# Tuning a helical minibinder against a sigma 54 modulation protein

The target is a sigma 54 modulation protein / S30EA ribosomal protein from Gammaproteobacteria, possibly a single domain of it: MHLQINPAQGVTVSEALEGHLRQRLETIERRFGDQLTRIEAYFTDVNGPKGGVNKQCKLEARPRGLDPVAAEHLSENAYDAASGAADRLEKVLDKRFGKLESRS

The starting design is an 89-residue minibinder: QRRLIRKLRRILRRLIRMLKELRKEPNLERAERKHRRIIALAVYGSKLAQKVKDPKKKRRFTRALVKIYKALDEIEAALKERRRARANQ

In silico complex, binder last:
Amino acid sequence: MHLQINPAQGVTVSEALEGHLRQRLETIERRFGDQLTRIEAYFTDVNGPKGGVNKQCKLEARPRGLDPVAAEHLSENAYDAASGAADRLEKVLDKRFGKLESRS
Amino acid sequence: QRRLIRKLRRILRRLIRMLKELRKEPNLERAERKHRRIIALAVYGSKLAQKVKDPKKKRRFTRALVKIYKALDEIEAALKERRRARANQ
């Protein structure tokens, strides 16, 4: 499974942020890596001039032979946004591949 | 949960200490190595913080780690500038 981290609008992707995201995706790679071609990550500052909850991480996973799935999370900082998006993506993938297994 | 929280507190204290030592490090190569080690430990701390069940404590650990990450980002920029300046001299 390949991880592609795209530069984002209003968010700088530092070495620390990239490392954090890679760590959060380790469980997904372990559980679903054989079934995914890649995961793309996007970070955006979603127009929060007063601060607060304005950083978004979107994760898009591309399963082999299936439509892409995505999850996103909005938070006050990019690190929590990445963590939340990874948690949500895992749940989406669990549903997608759990249903495929139960339809045997 | 008590063992996890105790471990996280130790990690946060170590991260703060390592940041102080990094800021005082005059050797660029050693500073760059310390920076990478602090990132690795902070990332591990984030992994553990996700396992905390108490939402109030989980939020406190997460916010503390965000401060660590912000400091690491500032230091990364400073280290890159030090290397650039040395290359020009």
């Amino acid at each position: 499974m390949h991880l592609q981290i795209n530069p984002a609008q209003g968010v700088t992707v530092s070495e620390a942020l990239e490392g954090h995201l890679r760590q959060r995706l380790e469980t997904i790679e372990r559980r679903f890596g054989d079934q995914l071609t890649r995961i793309e990550a996007y970070f955006t500052d979603v127009n929060g001039p007063k601060g607060g909850v304005n950083k978004q991480c979107k994760l898009e996973a591309r399963p082999r032979g299936l439509d892409p799935v995505a999850a996103e999370h909005l938070s006050e900082n990019a690190y929590d946004a990445a963590s939340g998006a990874a948690d949500r993506l895992e749940k989406v993938l669990d549903k997608r591949f759990g249903k495929l297994e139960s339809r045997s | 949960q008590r063992r996890l929280i105790r471990k996280l507190r130790r990690i946060l204290r170590r991260l703060i200490r390592m940041l102080k030592e990094l800021r005082k490090e005059p050797n660029l190569e050693r500073a760059e190595r310390k920076h990478r080690r602090i990132i690795a430990l902070a990332v591990y701390g984030s992994k553990l913080a996700q396992k905390v069940k108490d939402p109030k404590k989980k939020r406190r650990f997460t916010r503390a780690l965000v401060k660590i990450y912000k400091a690491l980002d500032e230091i990364e920029a400073a280290l890159k500038e030090r290397r650039r300046a040395r290359a020009n001299q």

The site on the target takes in a helical stretch (Glu15, Ala16, Gly19, His20, Gln23 and Arg24), Tyr79 and Asp80 on another helix, and the loop residues Ser14 and Asn77. The binder meets it with its second and third helices.

Every structure and binding outcome here is computed by a prediction model, not measured. Each design is made from, and compared with, the best one so far, called the incumbent. Swaps are always in the binder.

## 1. Position 73

Swapping Asp73 to Ser gives a predicted loss. From helix 3, the aspartate hydrogen-bonds to the target's Ser14 and Tyr79, and with serine the model no longer places the binder confidently. A carboxylate is well suited to accepting bonds from hydroxyl groups, and the shorter, neutral serine probably cannot bridge these residues in the same way.

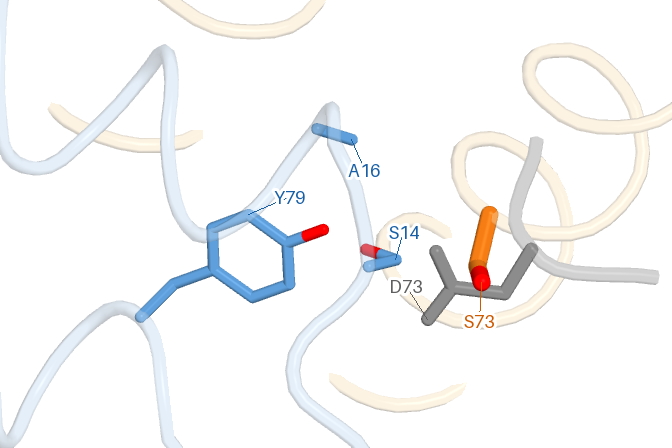
Asp73 to Ser near the target's Ser14, Ala16 and Tyr79, with the old side chain gray, the new one orange and target residues blue. These views use one predicted model apiece and draw its polar contacts as dashes; the description keeps to bonds found in a majority of the models.

## 2. Positions 69, 73 and 76

Tyr69 to His, Asp73 to Thr and Glu76 to Lys together bring a predicted loss. In the incumbent, Tyr69 rests against the target's Tyr79, and Glu76 lies along the target's Glu15, hydrogen-bonding to its backbone. These helix 3 residues change along with Asp73, and no dependable pose remains. The blame cannot be divided, though threonine shares serine's lack of a carboxylate.

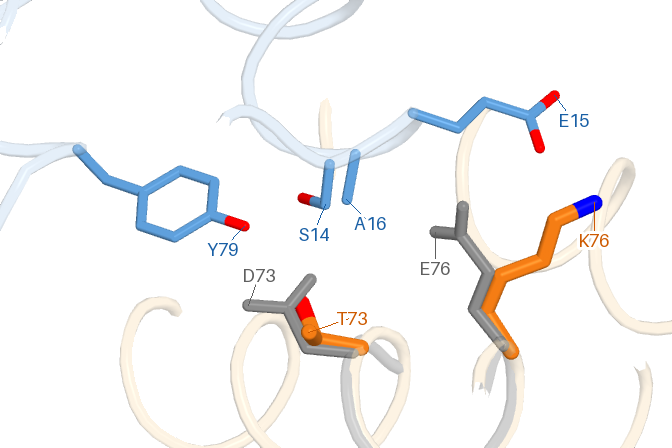
Glu76 to Lys and Asp73 to Thr, laid onto the earlier pose beside the target's Ser14, Glu15, Ala16 and Tyr79.

## 3. Positions 36, 47 and 76

This design combines Arg36 to Lys, Lys47 to Asp and Glu76 to Tyr, for a predicted loss. Arg36, on helix 2, forms a salt bridge with the target's Glu15, while Lys47 has no stable partner. Lysine keeps the charge at 36 but changes its geometry, and tyrosine puts a bulky ring where Glu76 met the target's backbone. The docking becomes uncertain, and any of the swaps could be responsible.

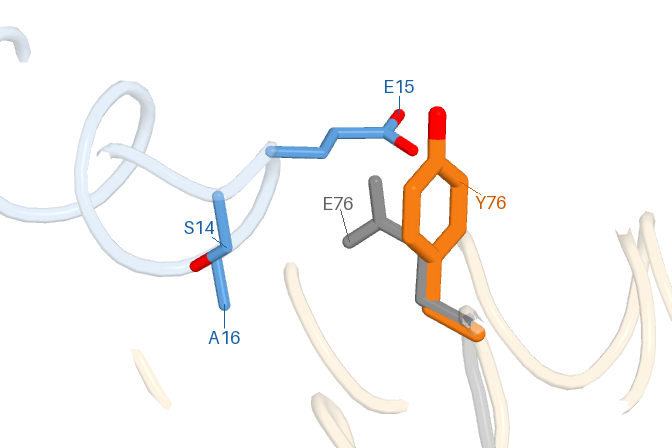
Glu76 to Tyr, overlaid on the earlier pose with the target's Ser14, Glu15 and Ala16.

## 4. Position 76

On its own, Glu76 to Lys is a predicted loss. Glu76 sits close to the target's Glu15, so reversing its charge might seem to turn repulsion into attraction, yet the model cannot settle on a binding mode. The hydrogen bond to Glu15's backbone may matter more than the like charges: glutamate can accept a bond from a backbone NH, and lysine's side chain cannot.

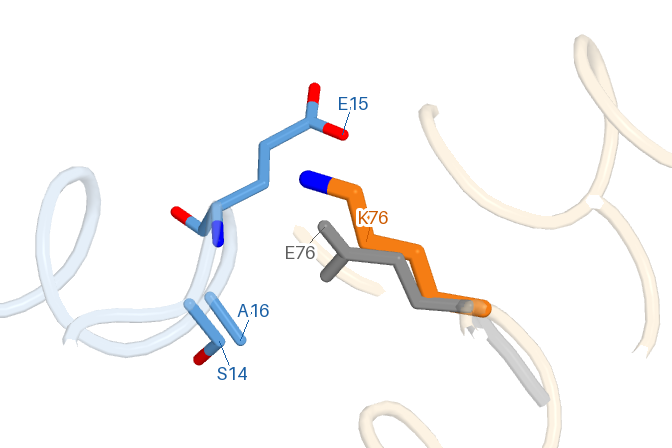
Glu76 to Lys, placed on the earlier pose next to the target's Ser14, Glu15 and Ala16.

## 5. Positions 36, 69 and 76

With Arg36 to Glu, Tyr69 to Phe and Glu76 to Leu, the result is a predicted loss. The first swap replaces the salt-bridge partner of the target's Glu15 with a like charge. The second removes a hydroxyl from the ring beside the target's Tyr79, and the third gives up the side chain's backbone hydrogen bond. No reliable complex emerges, so we cannot tell whether phenylalanine alone would be tolerated.

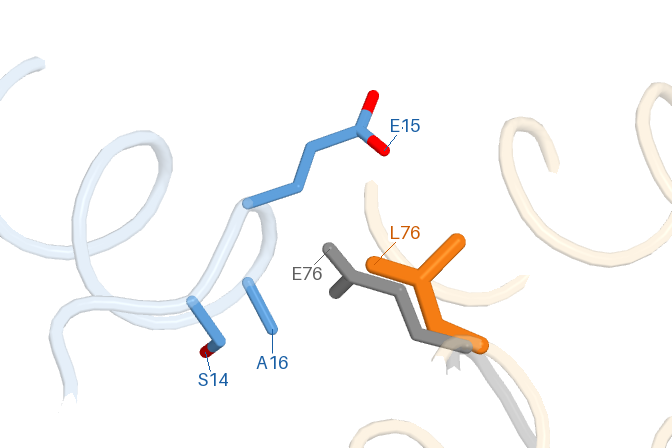
Glu76 to Leu, superimposed on the earlier pose with the target's Ser14, Glu15 and Ala16.

## 6. Position 36

A predicted loss follows from Arg36 to Ile. Isoleucine is short, branched and uncharged, so it cannot reproduce the salt bridge to the target's Glu15, and the binder's placement becomes doubtful. This suggests that the starting pose leans on arginine's particular combination of reach and charge.

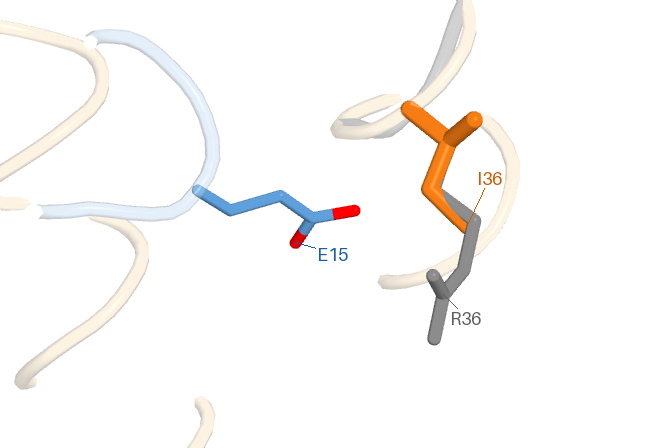
Arg36 to Ile, laid onto the earlier pose near the target's Glu15.

## 7. Position 69

Changing Tyr69 to Asp produces a predicted loss. Tyrosine offers the target's Tyr79 a broad aromatic surface, whereas aspartate is small, charged and costly to shield from water. The model finds no convincing pose, plausibly because this spot needs a ring of about tyrosine's size.

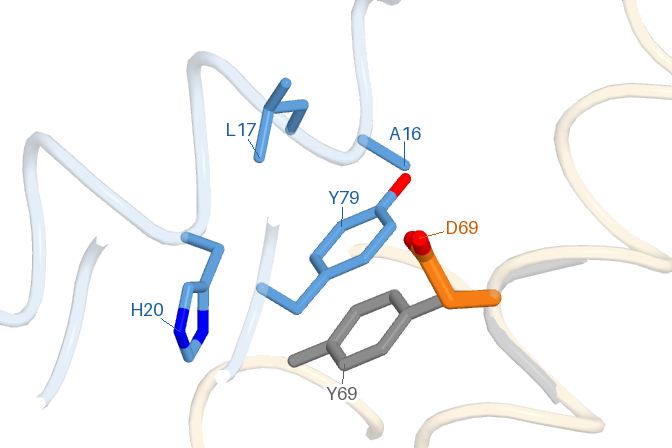
Tyr69 to Asp, overlaid on the earlier pose among the target's Ala16, Leu17, His20 and Tyr79.

## 8. Position 66

Val66 to Tyr also comes out as a predicted loss. The compact valine on helix 3 nestles against Asn77 in a target loop. With tyrosine there, confidence in the pose disappears, perhaps because the much larger side chain crowds the loop and holds the helix away.

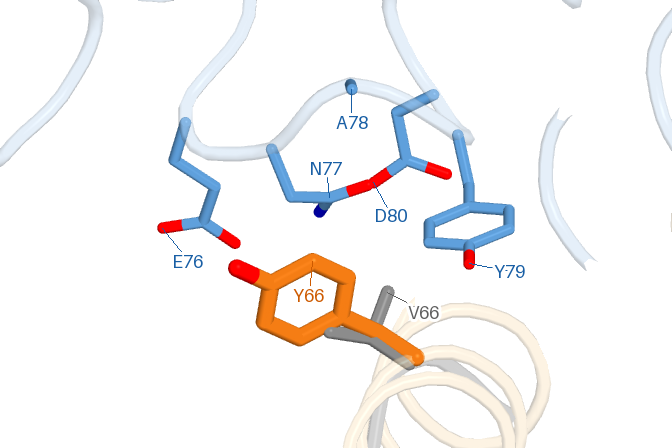
Val66 to Tyr, set on the earlier pose alongside the target's Glu76, Asn77, Ala78, Tyr79 and Asp80.

## 9. Positions 39, 63 and 73

Ile39 to Val, Arg63 to Asp and Asp73 to Asn add up to a predicted loss. Ile39, on helix 2, covers the target's Ala16, and valine is a carbon shorter. Arg63 only grazes the target's own Glu76, where aspartate would bring a like charge. Asparagine keeps Asp73's shape but drops its charge. The binder has no secure placement, and no swap can be singled out.

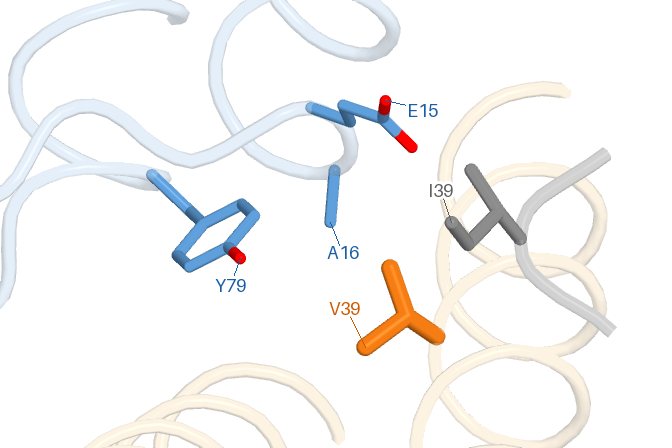
Ile39 to Val with the target's Glu15, Ala16 and Tyr79.

## 10. Positions 39, 69 and 73

The combination of Ile39 to Leu, Tyr69 to Val and Asp73 to Gln yields a predicted loss. It reshapes the contact with the target's Ala16, removes the ring beside its Tyr79, and offers its Ser14 and Tyr79 a longer, neutral partner. The pose is again unresolved. That fits the earlier single swaps at 69 and 73 without showing which change matters here.

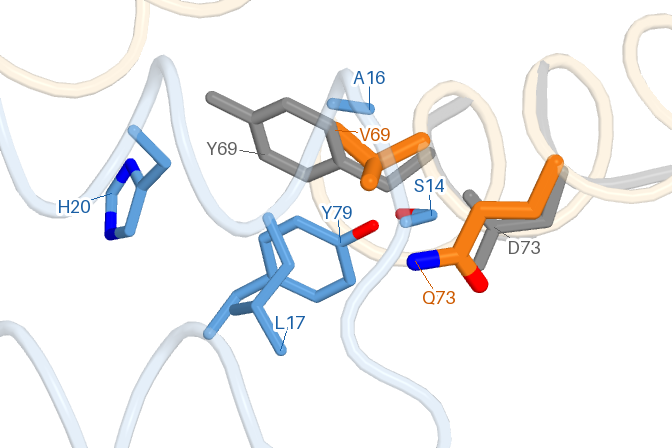
Asp73 to Gln and Tyr69 to Val, laid onto the earlier pose with the target's Ser14, Ala16, Leu17, His20 and Tyr79.

## 11. Positions 63, 73 and 76

For Arg63 to His, Asp73 to Glu and Glu76 to Val, the verdict is a predicted loss, and the model cannot dock the binder with confidence. Glutamate preserves the charge at 73 but may overshoot the target's Ser14 and Tyr79. However, valine also removes the side-chain bond to the backbone of the target's Glu15, and the marginal contact at 63 changes too, so the length explanation stays tentative.

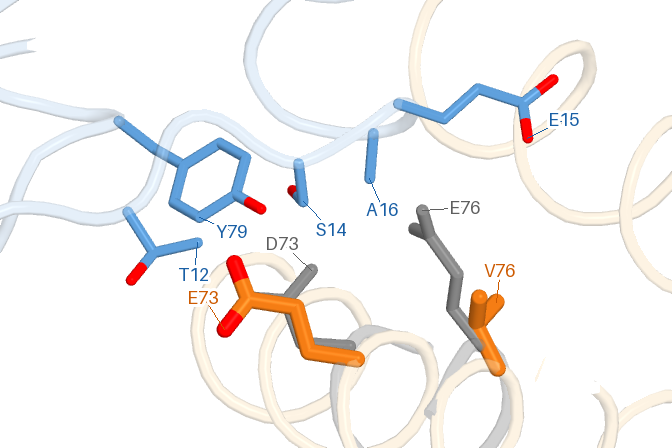
Glu76 to Val and Asp73 to Glu, overlaid on the earlier pose by the target's Thr12, Ser14, Glu15, Ala16 and Tyr79.

## 12. Position 39

Taken alone, Ile39 to Leu gives a predicted loss. The two residues have the same atoms and differ in where they branch, yet leucine leaves the model without a trustworthy pose. The fit against the target's small Ala16 seems to depend on shape as well as hydrophobicity. Every design so far has left the starting sequence as the incumbent.

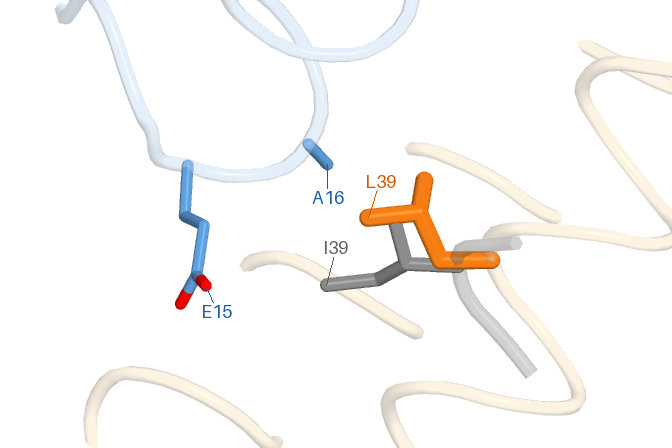
Ile39 to Leu beside the target's Glu15 and Ala16.

## 13. Position 46

Ser46 to Thr delivers a large predicted gain. The serine, on helix 2, has no consistent contact with the target, and threonine only brushes its His20 and Gln23. But the whole pose shifts. The binder's Lys47 gains a salt bridge to the target's Glu26, Gln50 hydrogen-bonds to the target's Gln23, and Leu72 settles against its Ala16, while the binder's Val43 leaves His20.

Threonine's own contacts hardly explain so much. Its extra methyl group may favor a slightly different seating that engages more of the target's helix. This design becomes the incumbent, carrying Thr46 forward.

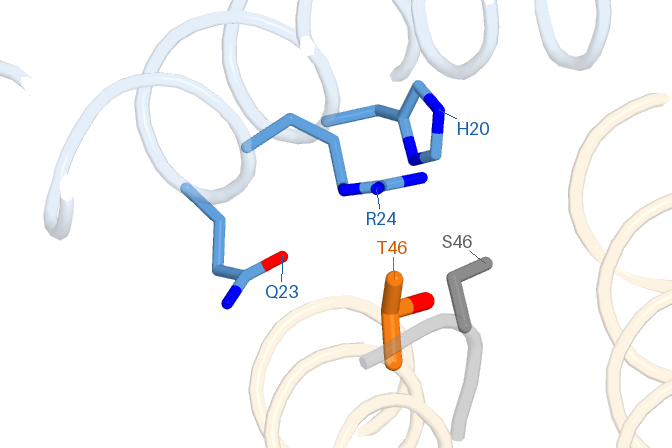
Ser46 to Thr with the target's His20, Gln23 and Arg24.

## 14. Positions 36, 39 and 76

Arg36 to His, Ile39 to Arg and Glu76 to Tyr cause a large predicted loss. In the shifted pose, Arg36 makes only glancing contact with the target's Glu15. Ile39 packs against its Glu15 and Ala16, and Glu76 rests on its Ser14 while keeping the backbone bond to Glu15. The swaps leave no credible pose. Bulkier side chains at the closely fitted 39 and 76 are likely suspects, though neither is isolated here.

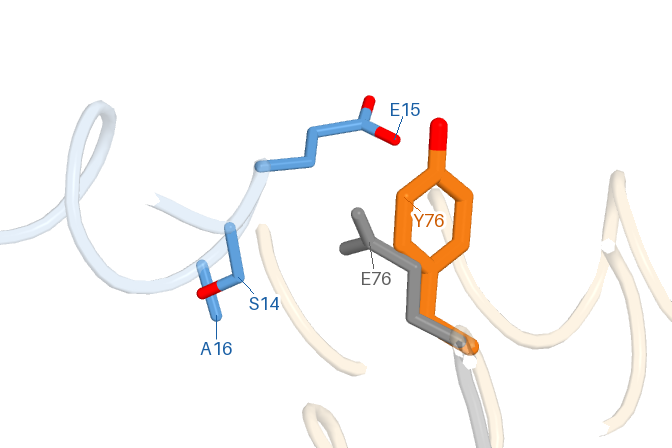
Glu76 to Tyr, superimposed on the earlier pose near the target's Ser14, Glu15 and Ala16.

## 15. Positions 5, 50 and 78

Ile5 to Arg, Gln50 to Glu and Ala78 to Val leave predicted binding essentially unchanged. Positions 5 and 78 have no lasting target contact before or after. At 50, on helix 2, glutamate keeps the packing against the target's Arg24 and adds a salt bridge to it, but loses the hydrogen bond to the target's Gln23. One polar interaction may simply offset the other. The incumbent stays, and these swaps are dropped.

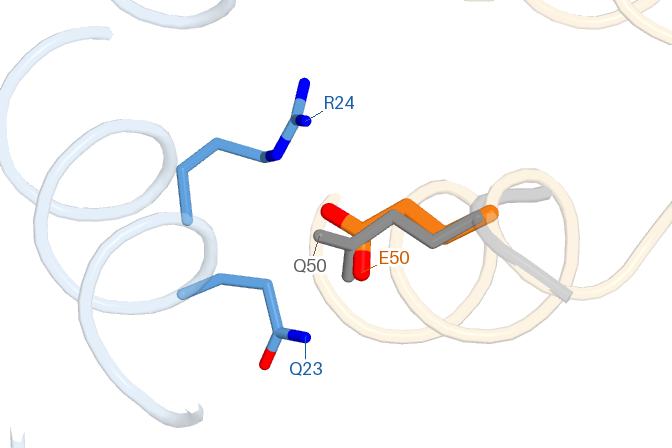
Gln50 to Glu next to the target's Gln23 and Arg24.

## 16. Position 69

Swapping Tyr69 to Trp results in a large predicted loss. In the incumbent, the tyrosine lies against both His20 and Tyr79 of the target. Tryptophan is aromatic too, but the model can no longer position the binder reliably, perhaps because the double ring does not fit. With aspartate also disfavored, the spot appears to need tyrosine's particular size and shape.

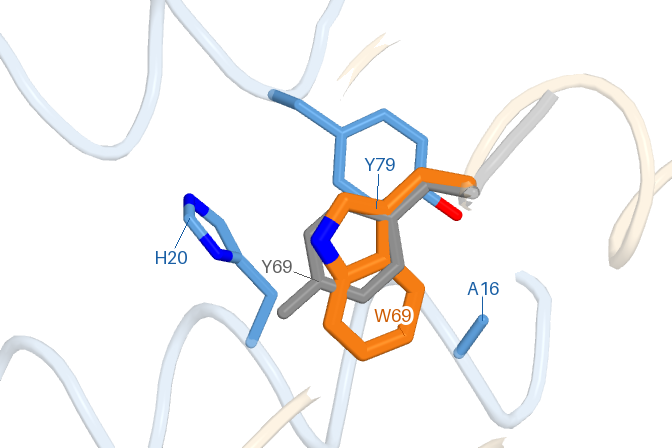
Tyr69 to Trp, laid onto the earlier pose with the target's Ala16, His20 and Tyr79.

## 17. Positions 5, 57 and 70

Ile5 to Tyr, Lys57 to Ala and Lys70 to Leu together give a predicted gain. Positions 5 and 57 make no persistent target contact in either form. On helix 3, Lys70 only skims the target's Asn77, whereas leucine packs against its Tyr79, a natural pairing of a hydrophobic side chain with an aromatic ring. Elsewhere, Thr46 now packs against the target's Gln23, and Lys47 loses its salt bridge to Glu26.

Leucine is the most obvious explanation, but it is never tested alone. All three swaps join Thr46 in the new incumbent.

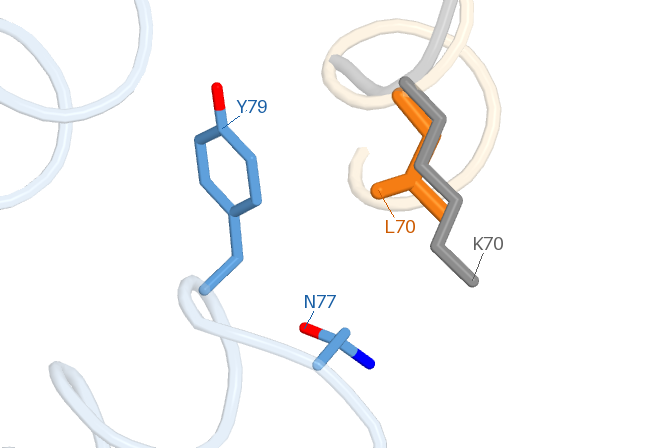
Lys70 to Leu with the target's Asn77 and Tyr79.

## 18. Position 72

With Leu72 to Arg comes a large predicted loss. This helix 3 leucine has rested on the target's Ala16 since the pose shifted. Alanine's methyl group offers nothing to a long, charged side chain, and no well-defined pose survives. Arginine probably disrupts a snug nonpolar contact, and the incumbent keeps its leucine.

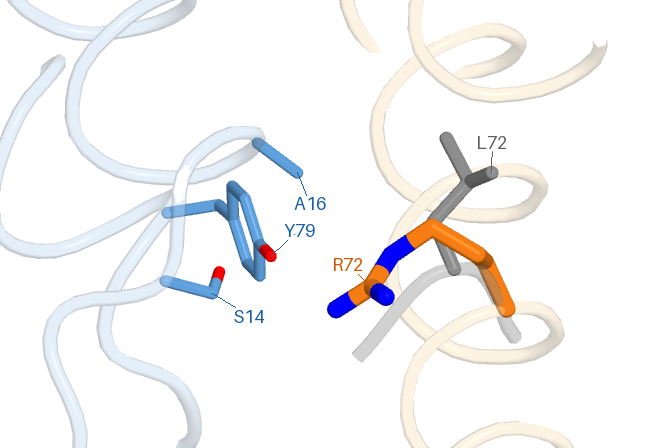
Leu72 to Arg, overlaid on the earlier pose beside the target's Ser14, Ala16 and Tyr79.

## The best design

The best overall is design 17, which carries Ile5 to Tyr, Ser46 to Thr, Lys57 to Ala and Lys70 to Leu. It shows a large predicted gain over the start, and its interface is modelled with confidence.

Its sequence is: QRRLYRKLRRILRRLIRMLKELRKEPNLERAERKHRRIIALAVYGTKLAQKVKDPKAKRRFTRALVKIYLALDEIEAALKERRRARANQ

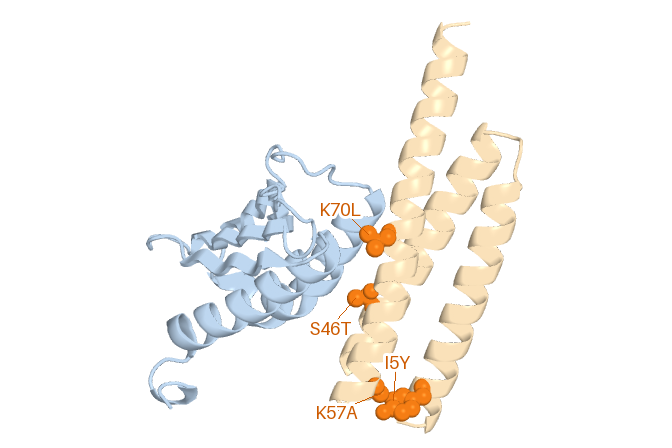
The final complex, with the target pale blue, the binder pale orange and side chains that differ from the start as orange spheres.

## What this target wants

The predictions favor closely fitted nonpolar side chains around the target's Ala16 and Tyr79. The binder's Ile39 and Leu72 cover Ala16, Tyr69 lies against His20 and Tyr79, and Leu70 adds packing on Tyr79, although its individual benefit is inferred.

Beside these, the predictions favor two acidic binder residues. Asp73 hydrogen-bonds to the target's Ser14 and Tyr79, and Glu76 bonds to the backbone of its Glu15 despite the nearby like charge.

Along helix 2, the small, branched Thr46 is the clearest single predicted improvement. It joins Val43 and Lys47 against the target's Gln23, with Val43 also touching Gly19 and Gln50 resting on Arg24. Salt bridges seem less decisive here: one to Arg24 comes with no net predicted gain, and the best design does without the one to Glu26.

The single swaps that the predictions disfavor are leucine at 39, aspartate or tryptophan at 69, arginine at 72, serine at 73 and lysine at 76. Isoleucine at 36 and tyrosine at 66 are also disfavored, though they are tested only in the starting pose. At the established contacts, the predictions favor keeping both shape and chemistry, and the predicted gains come from designs that change positions with little or no previous hold on the target.